User: How can a nanobody grip a site where greasy side chains lie among charged ones, beside a strand whose backbone offers hydrogen bonds? The target is mitochondrial glutaredoxin-2 from a mollusc.

Target: MGGQPSVLDKPEASFIKAAVAENCVVVFSKTSCPYCHSTKKLFQDLGVQPQVYELNQRSDGEAIQDVLSEMTGARTVPRVFVNGQCIGGNSDTQSLHKSGKLLQLIQQCSN

Starting nanobody: QVQLVESGGGLVQAGGSLRLSCAASGFTVEFFYIAWFRRAPGKEREFVAAIEGYRGRTYYTDSVKGRFTISRDHAKNTVSLQMNSLRPEDTAVYYCAREEIPTGGDEPEDYAYWGQGTRVTVSA

In silico complex, binder last:
Amino acid sequence: MGGQPSVLDKPEASFIKAAVAENCVVVFSKTSCPYCHSTKKLFQDLGVQPQVYELNQRSDGEAIQDVLSEMTGARTVPRVFVNGQCIGGNSDTQSLHKSGKLLQLIQQCSN
Amino acid sequence: QVQLVESGGGLVQAGGSLRLSCAASGFTVEFFYIAWFRRAPGKEREFVAAIEGYRGRTYYTDSVKGRFTISRDHAKNTVSLQMNSLRPEDTAVYYCAREEIPTGGDEPEDYAYWGQGTRVTVSA
């Protein structure tokens, strides 16, 4: 083999990009994570169904998490995208909600 | 670690063109709201243009609409500002910047990460 391929060249990168392009709200999650539960509940309370990927239930979950770390600068879950933009984790999502900006960003998905 | 580095500034005659580039590291530009600001002598930084995450919608301050184009290159992880029909009032130091949390803001206080800037001088 020549040099090591970039994490961004892996099929997991294409998967993440497609998921983010096709869905207004995407949450990369683990089923046992309390912060992930809080994030999903927040969107449900807003009347929004997130596209959720439970990484601990996927054979490619670790690889997806590695690519998310490279793309966003953080490996932690939840990893949240709204309207094609990374908005961070649970605390970032809660903060945007409290300021009223999360709903505004979600509404931009209809434009 | 997040870094932004501008390049492409210089001296140009009015009516001319320049292309600025902002090289990003520590994140991919595709998923973040990236903006250009400028600071003219004796003035505060003002918003020039922005490109939002994956969808790539673009935004411009009124004084540059139709003359400036923001774009990005995912393979090079860069954001560029093509500046055409330059005027002396476009003379400024140009900065690229990224928000910590994407609010779509047009105030400098909304932005957490800044480049060092690149100087553009437009002579009459």

Model: It has to cover the nonpolar surface while giving any polar groups it buries a partner. The starting design reaches the site with all three CDR loops. Every structure and outcome here is computed, and nothing rests on a binding measurement. Numbering runs sequentially along each chain, without an antibody scheme.

User: What does the first round, F32N in CDR1, do?

Model: Predicted affinity decreases sharply. The binder's Phe32 rests against target Thr72 and Cys86, whereas the asparagine variant has no reliably modelled binding mode. A small amide probably cannot replace the ring's nonpolar surface.

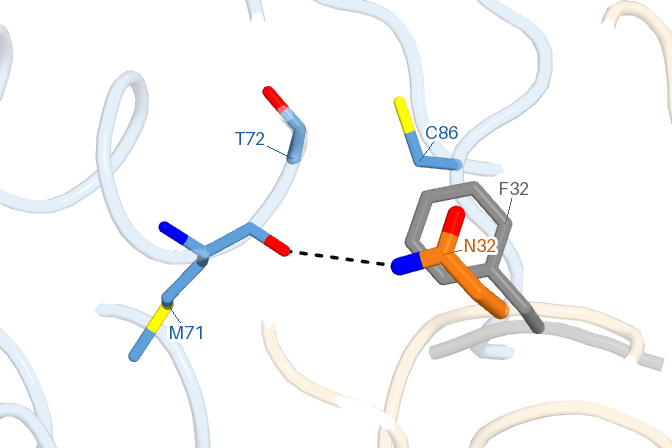
F32N, with the old side chain gray, the new one orange, and target Met71, Thr72 and Cys86 blue. Here and below, any dashes link polar atoms that lie close in one sampled model; a bond that most other predictions lack is treated as absent in the text.

User: And T28I, in the same loop?

Model: It outperforms the start in silico and is kept. Isoleucine gives up threonine's side-chain hydrogen bond to the backbone of target Met71, but retains the bond between backbones and the packing against Leu8 and Met71. Those greasy neighbours may prefer a hydrocarbon. Contacts also shift elsewhere: binder Phe31 gains target Ile16, for example, while binder Tyr54 loses its bond to target Gly84.

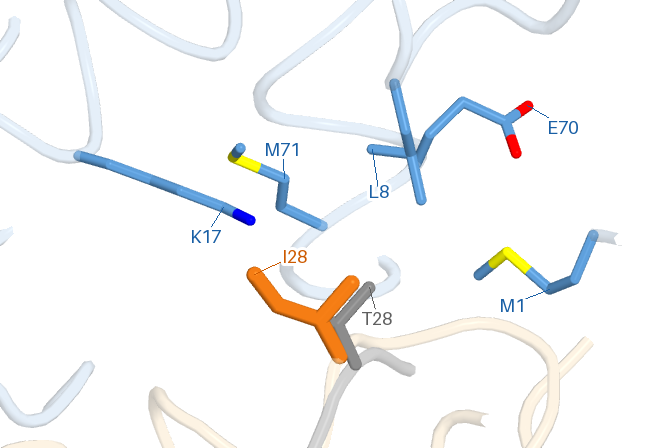
T28I near target Leu8 and Met71.

User: What about G104E in CDR3?

Model: This swap is predicted to stabilize the complex, so it joins T28I. Glycine has no lasting contact, while glutamate forms a salt bridge with target Lys101 and hydrogen bonds with Gln85 and Gln108. Reaching these polar partners plausibly explains the gain.

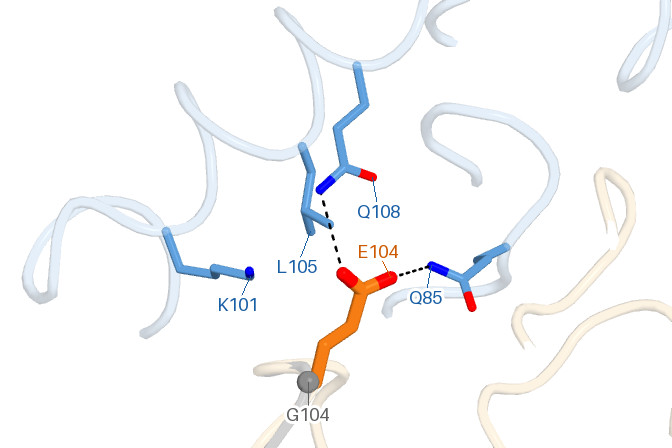
G104E with target Gln85, Lys101, Leu105 and Gln108.

User: How does G53R in CDR2 fare?

Model: It comes out far behind the best design so far in the prediction. The backbone of binder Gly53 hydrogen-bonds to target Gln85, and with arginine the nanobody cannot be placed with confidence. There may be too little room beside the target strand.

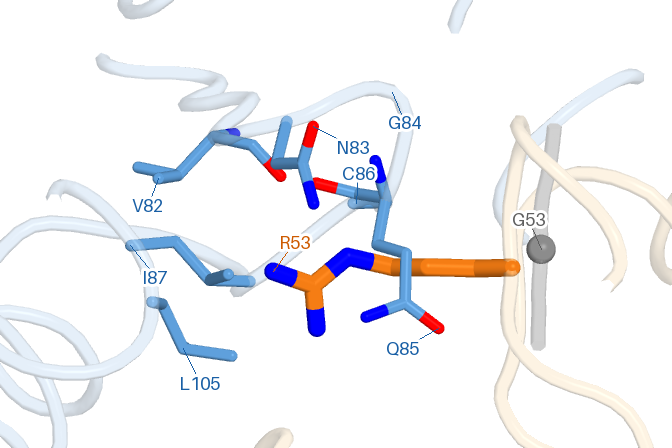
G53R laid onto the earlier design's pose, beside target Asn83, Gly84 and Gln85.

User: What happens with F27D in CDR1?

Model: It underperforms badly in silico. Binder Phe27 leans on target Thr72, and the aspartate version yields no trustworthy pose. Exchanging a ring for a charge that prefers water likely removes useful packing.

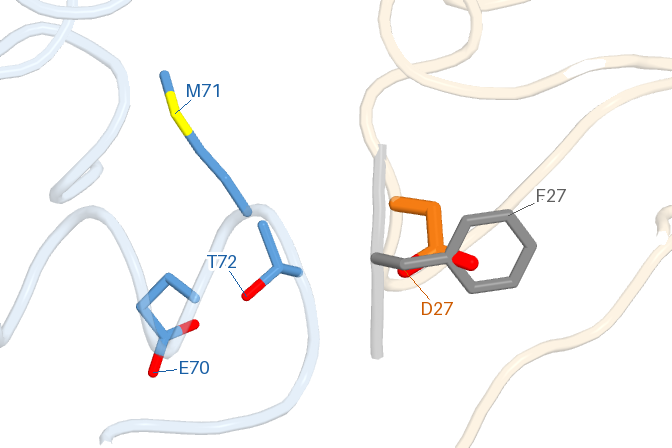
F27D beside target Glu70, Met71 and Thr72.

User: And P102Y in CDR3?

Model: That is far inferior by the score. Proline sits against target Ile87 and Leu96. Tyrosine keeps Ile87, loses Leu96, reaches Leu105 and hydrogen-bonds to Gln85, but binder Tyr33 and Glu104 lose their own bonds to that glutamine. The larger ring seems to disturb its neighbours.

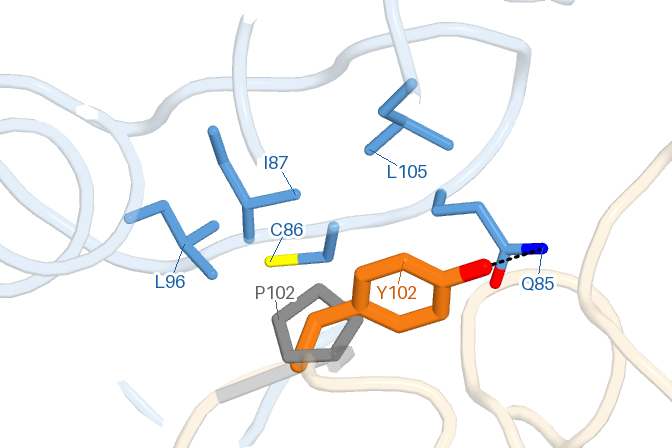
P102Y among target Gln85, Ile87, Leu96 and Leu105.

User: What does G53K give?

Model: A large decrease in predicted affinity. Where glycine bonds to target Gln85, lysine leaves no dependable model of the complex, which again suggests crowding.

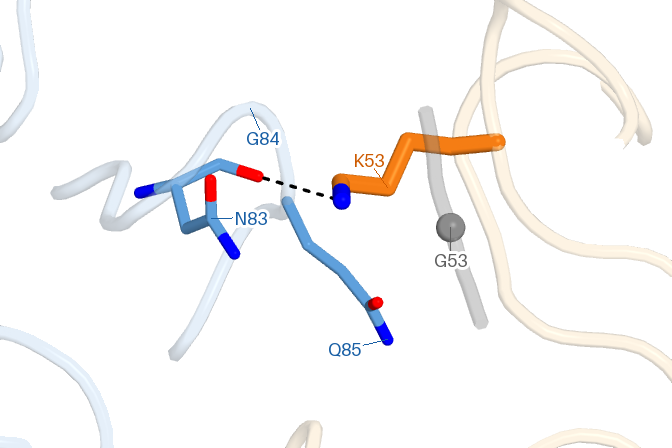
G53K next to target Asn83, Gly84 and Gln85.

User: How about P102N?

Model: It comes out behind in the prediction. Asparagine bonds to the backbone of target Cys86 but gives up proline's packing against Ile87 and Leu96, and binder Gly26 loses a backbone bond to target Gly73. The new polar contact apparently does not repay these losses.

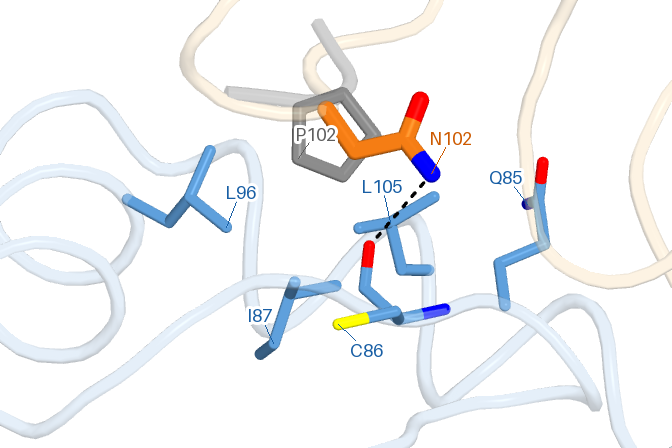
P102N with target Cys86, Ile87 and Leu96.

User: What is the effect of R55S in CDR2?

Model: The swap is predicted to destabilize the complex. Arginine hydrogen-bonds to target Asn83 and the backbone of Cys109. Serine, presumably too short to reach them, makes no consistent contact.

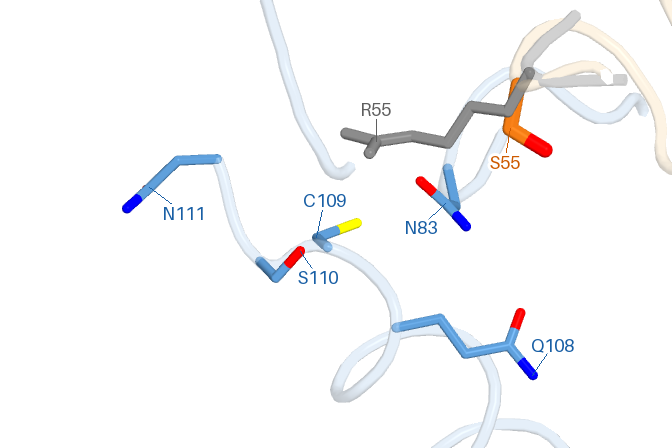
R55S near target Asn83, Cys109 and Asn111.

User: And nearby R57Y?

Model: It is inferior by the score. Arginine only grazes target Gln108, and tyrosine merely brushes Asn111, so the local contacts explain little. The cost may be indirect, since binder Glu30 stops packing against target Lys17 and binder Gly53 loses its bond to target Gln85.

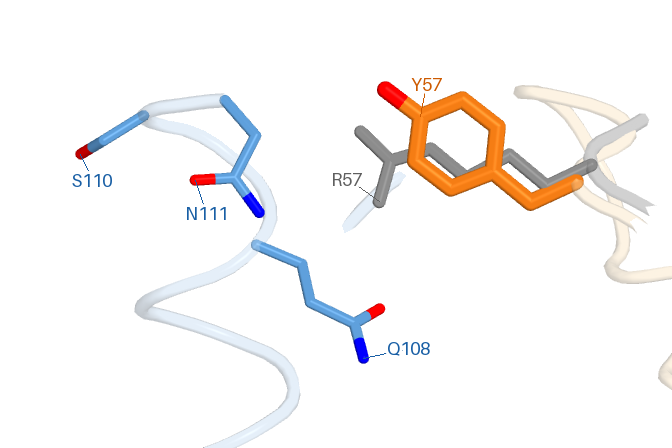
R57Y with target Gln108, Ser110 and Asn111.

User: What does a round with F32Y show?

Model: Predicted affinity is essentially unchanged, and Phe32 stays. Tyrosine preserves the packing against target Thr72 and Cys86 and adds a hydrogen bond to the Thr72 backbone. Together with F32N, this suggests that the ring matters and the hydroxyl adds little.

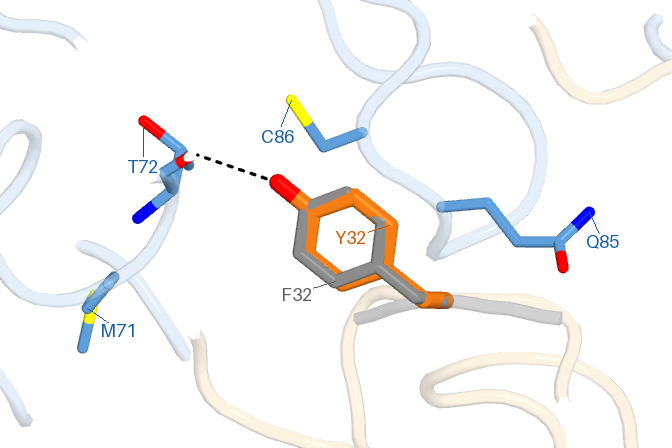
F32Y beside target Thr72 and Cys86.

User: What about G53D?

Model: It underperforms by a wide margin in silico. Aspartate presses against target Gly84 and Gln85, and glycine's backbone bond to Gln85 is gone. Since both signs of charge fare poorly, size or backbone shape is the likelier problem.

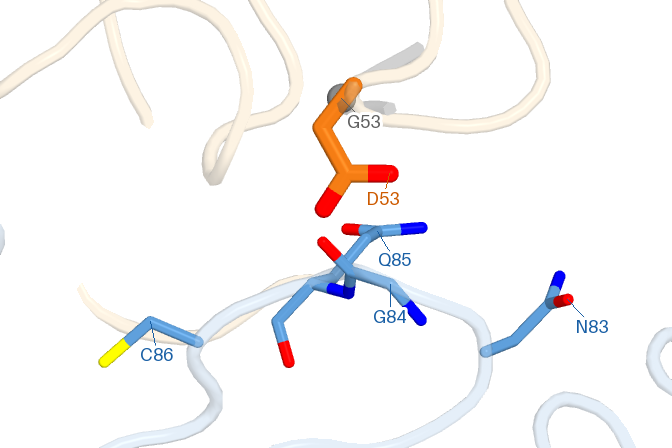
G53D alongside target Gly84 and Gln85.

User: And T103G in CDR3?

Model: It is predicted to destabilize the complex severely. Threonine's backbone bonds to target Lys101, while glycine holds no steady contact. Binder Pro102 also lets go of target Leu96, and binder Glu104 loses its bond to target Gln85. Glycine may make this stretch too flexible to position them.

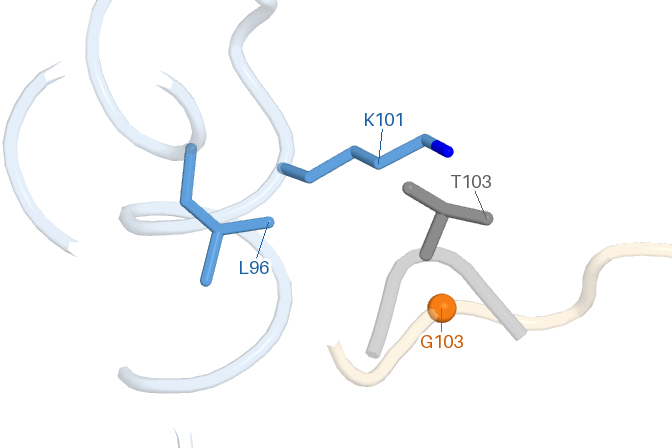
T103G near target Leu96 and Lys101.

User: How does G53Q compare?

Model: It falls far behind in the prediction. Glycine's bond to target Gln85 gives way to a complex with no well-defined arrangement. Even an uncharged side chain appears not to fit.

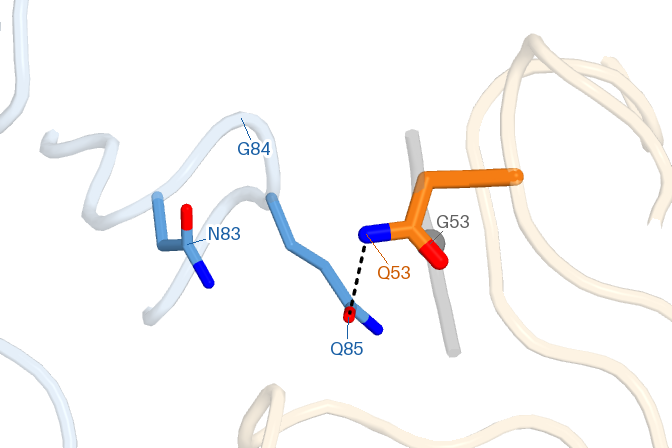
G53Q with target Asn83, Gly84 and Gln85.

User: What does Y33R in CDR1 do?

Model: Predicted affinity increases, and the swap is carried forward with T28I and G104E. Tyrosine's backbone bonds to target Gln85, which arginine only skims. Elsewhere, binder Glu52 now packs against target Gln85, binder Tyr54 meets target Lys17, and binder Arg55 bonds to the backbone of target Asn111. However, binder Gly53 and Glu104 lose their bonds to Gln85, and binder Glu30 its packing against Lys17. The benefit may come from the loops resettling, though the contacts do not establish why.

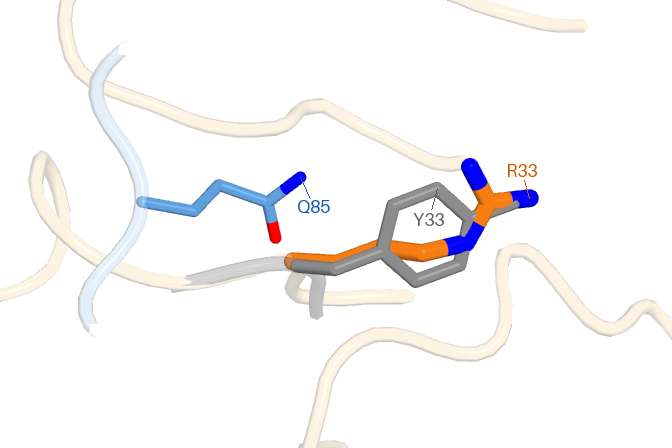
Y33R beside target Gln85.

User: And E99Q in CDR3?

Model: It comes out about level in the prediction and is not adopted. Neither side chain holds a contact with the target, which may be why removing the charge matters little.

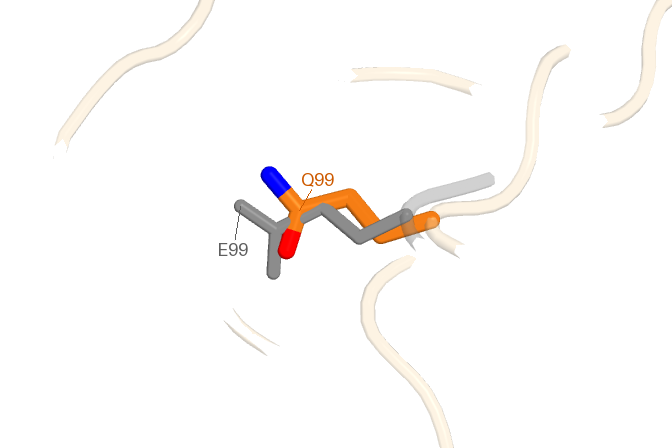
E99Q, with no target residue close enough to draw.

User: What does P102Y do now that the binder has Arg33?

Model: It underperforms the best design so far in silico. Both proline and tyrosine touch target Gln85, Ile87, Leu96 and Leu105. Binder Phe31 and Gly53 gain backbone bonds to Gln85, but binder Glu52, Tyr54 and Ile101 lose packing against target Gln85, Lys17 and Leu96, respectively. Accommodating the ring again seems to cost contacts elsewhere.

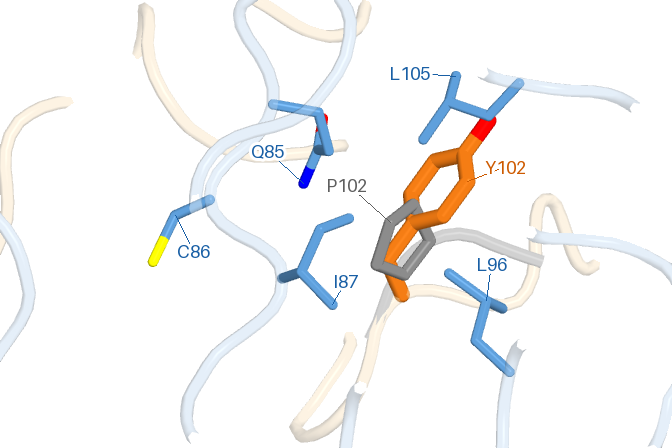
P102Y with target Gln85, Ile87, Leu96 and Leu105.

User: And P102A?

Model: Predicted affinity decreases. Alanine keeps proline's contacts with target Gln85 and Ile87 but loses Leu96 and Leu105. It probably fills the patch less well, and it lacks proline's backbone rigidity.

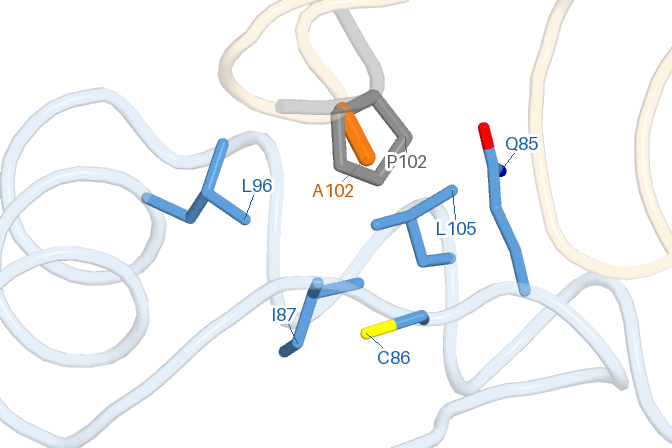
P102A among target Gln85, Ile87, Leu96 and Leu105.

User: Which design is best overall?

Model: The one carrying T28I, Y33R and G104E. It is far superior to the start by the score, and its interface is modelled with confidence.

Final nanobody: QVQLVESGGGLVQAGGSLRLSCAASGFIVEFFRIAWFRRAPGKEREFVAAIEGYRGRTYYTDSVKGRFTISRDHAKNTVSLQMNSLRPEDTAVYYCAREEIPTEGDEPEDYAYWGQGTRVTVSA

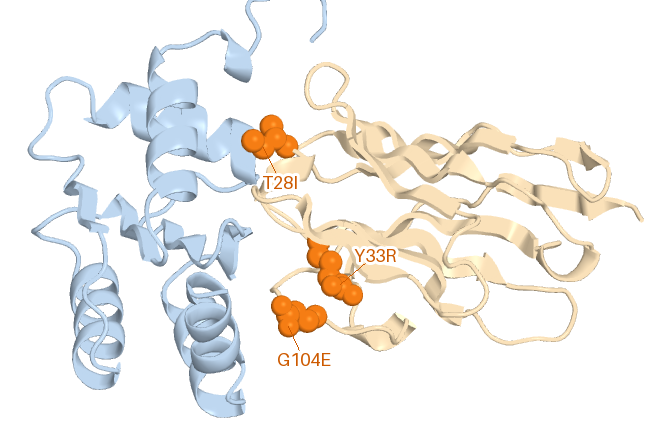
The whole final complex, with the target pale blue, the binder pale orange and the side chains changed by T28I, Y33R and G104E as orange spheres.

User: So what does this target want from a binder?

Model: The predictions favor nonpolar packing anchored by backbone hydrogen bonds. In CDR1, that means aromatic rings at 27 and 32 against target Thr72, and isoleucine at 28 against target Met71. Binder Phe31 covers target Ile16, Val20, Met71 and Phe81 while bonding to the Cys86 backbone, and binder Tyr54 pairs with the backbone of target Gly84, though neither is tested by a swap. In CDR3, proline at 102 suits the patch around target Ile87 and Leu96, with threonine favored over glycine at 103.

Around this core, the predictions favor long polar side chains. Binder Arg55 reaches target Asn83, and binder Glu104 reaches target Gln108, although its salt bridge to Lys101 is absent from the final model. Arginine is also preferred to tyrosine at binder positions 33 and 57, apparently for indirect reasons.

They argue against replacing binder Gly53 with larger polar or charged residues, trading the contacting rings for small polar groups, or loosening CDR3. An added hydrogen bond is no guarantee of a predicted gain, especially when it costs packing nearby.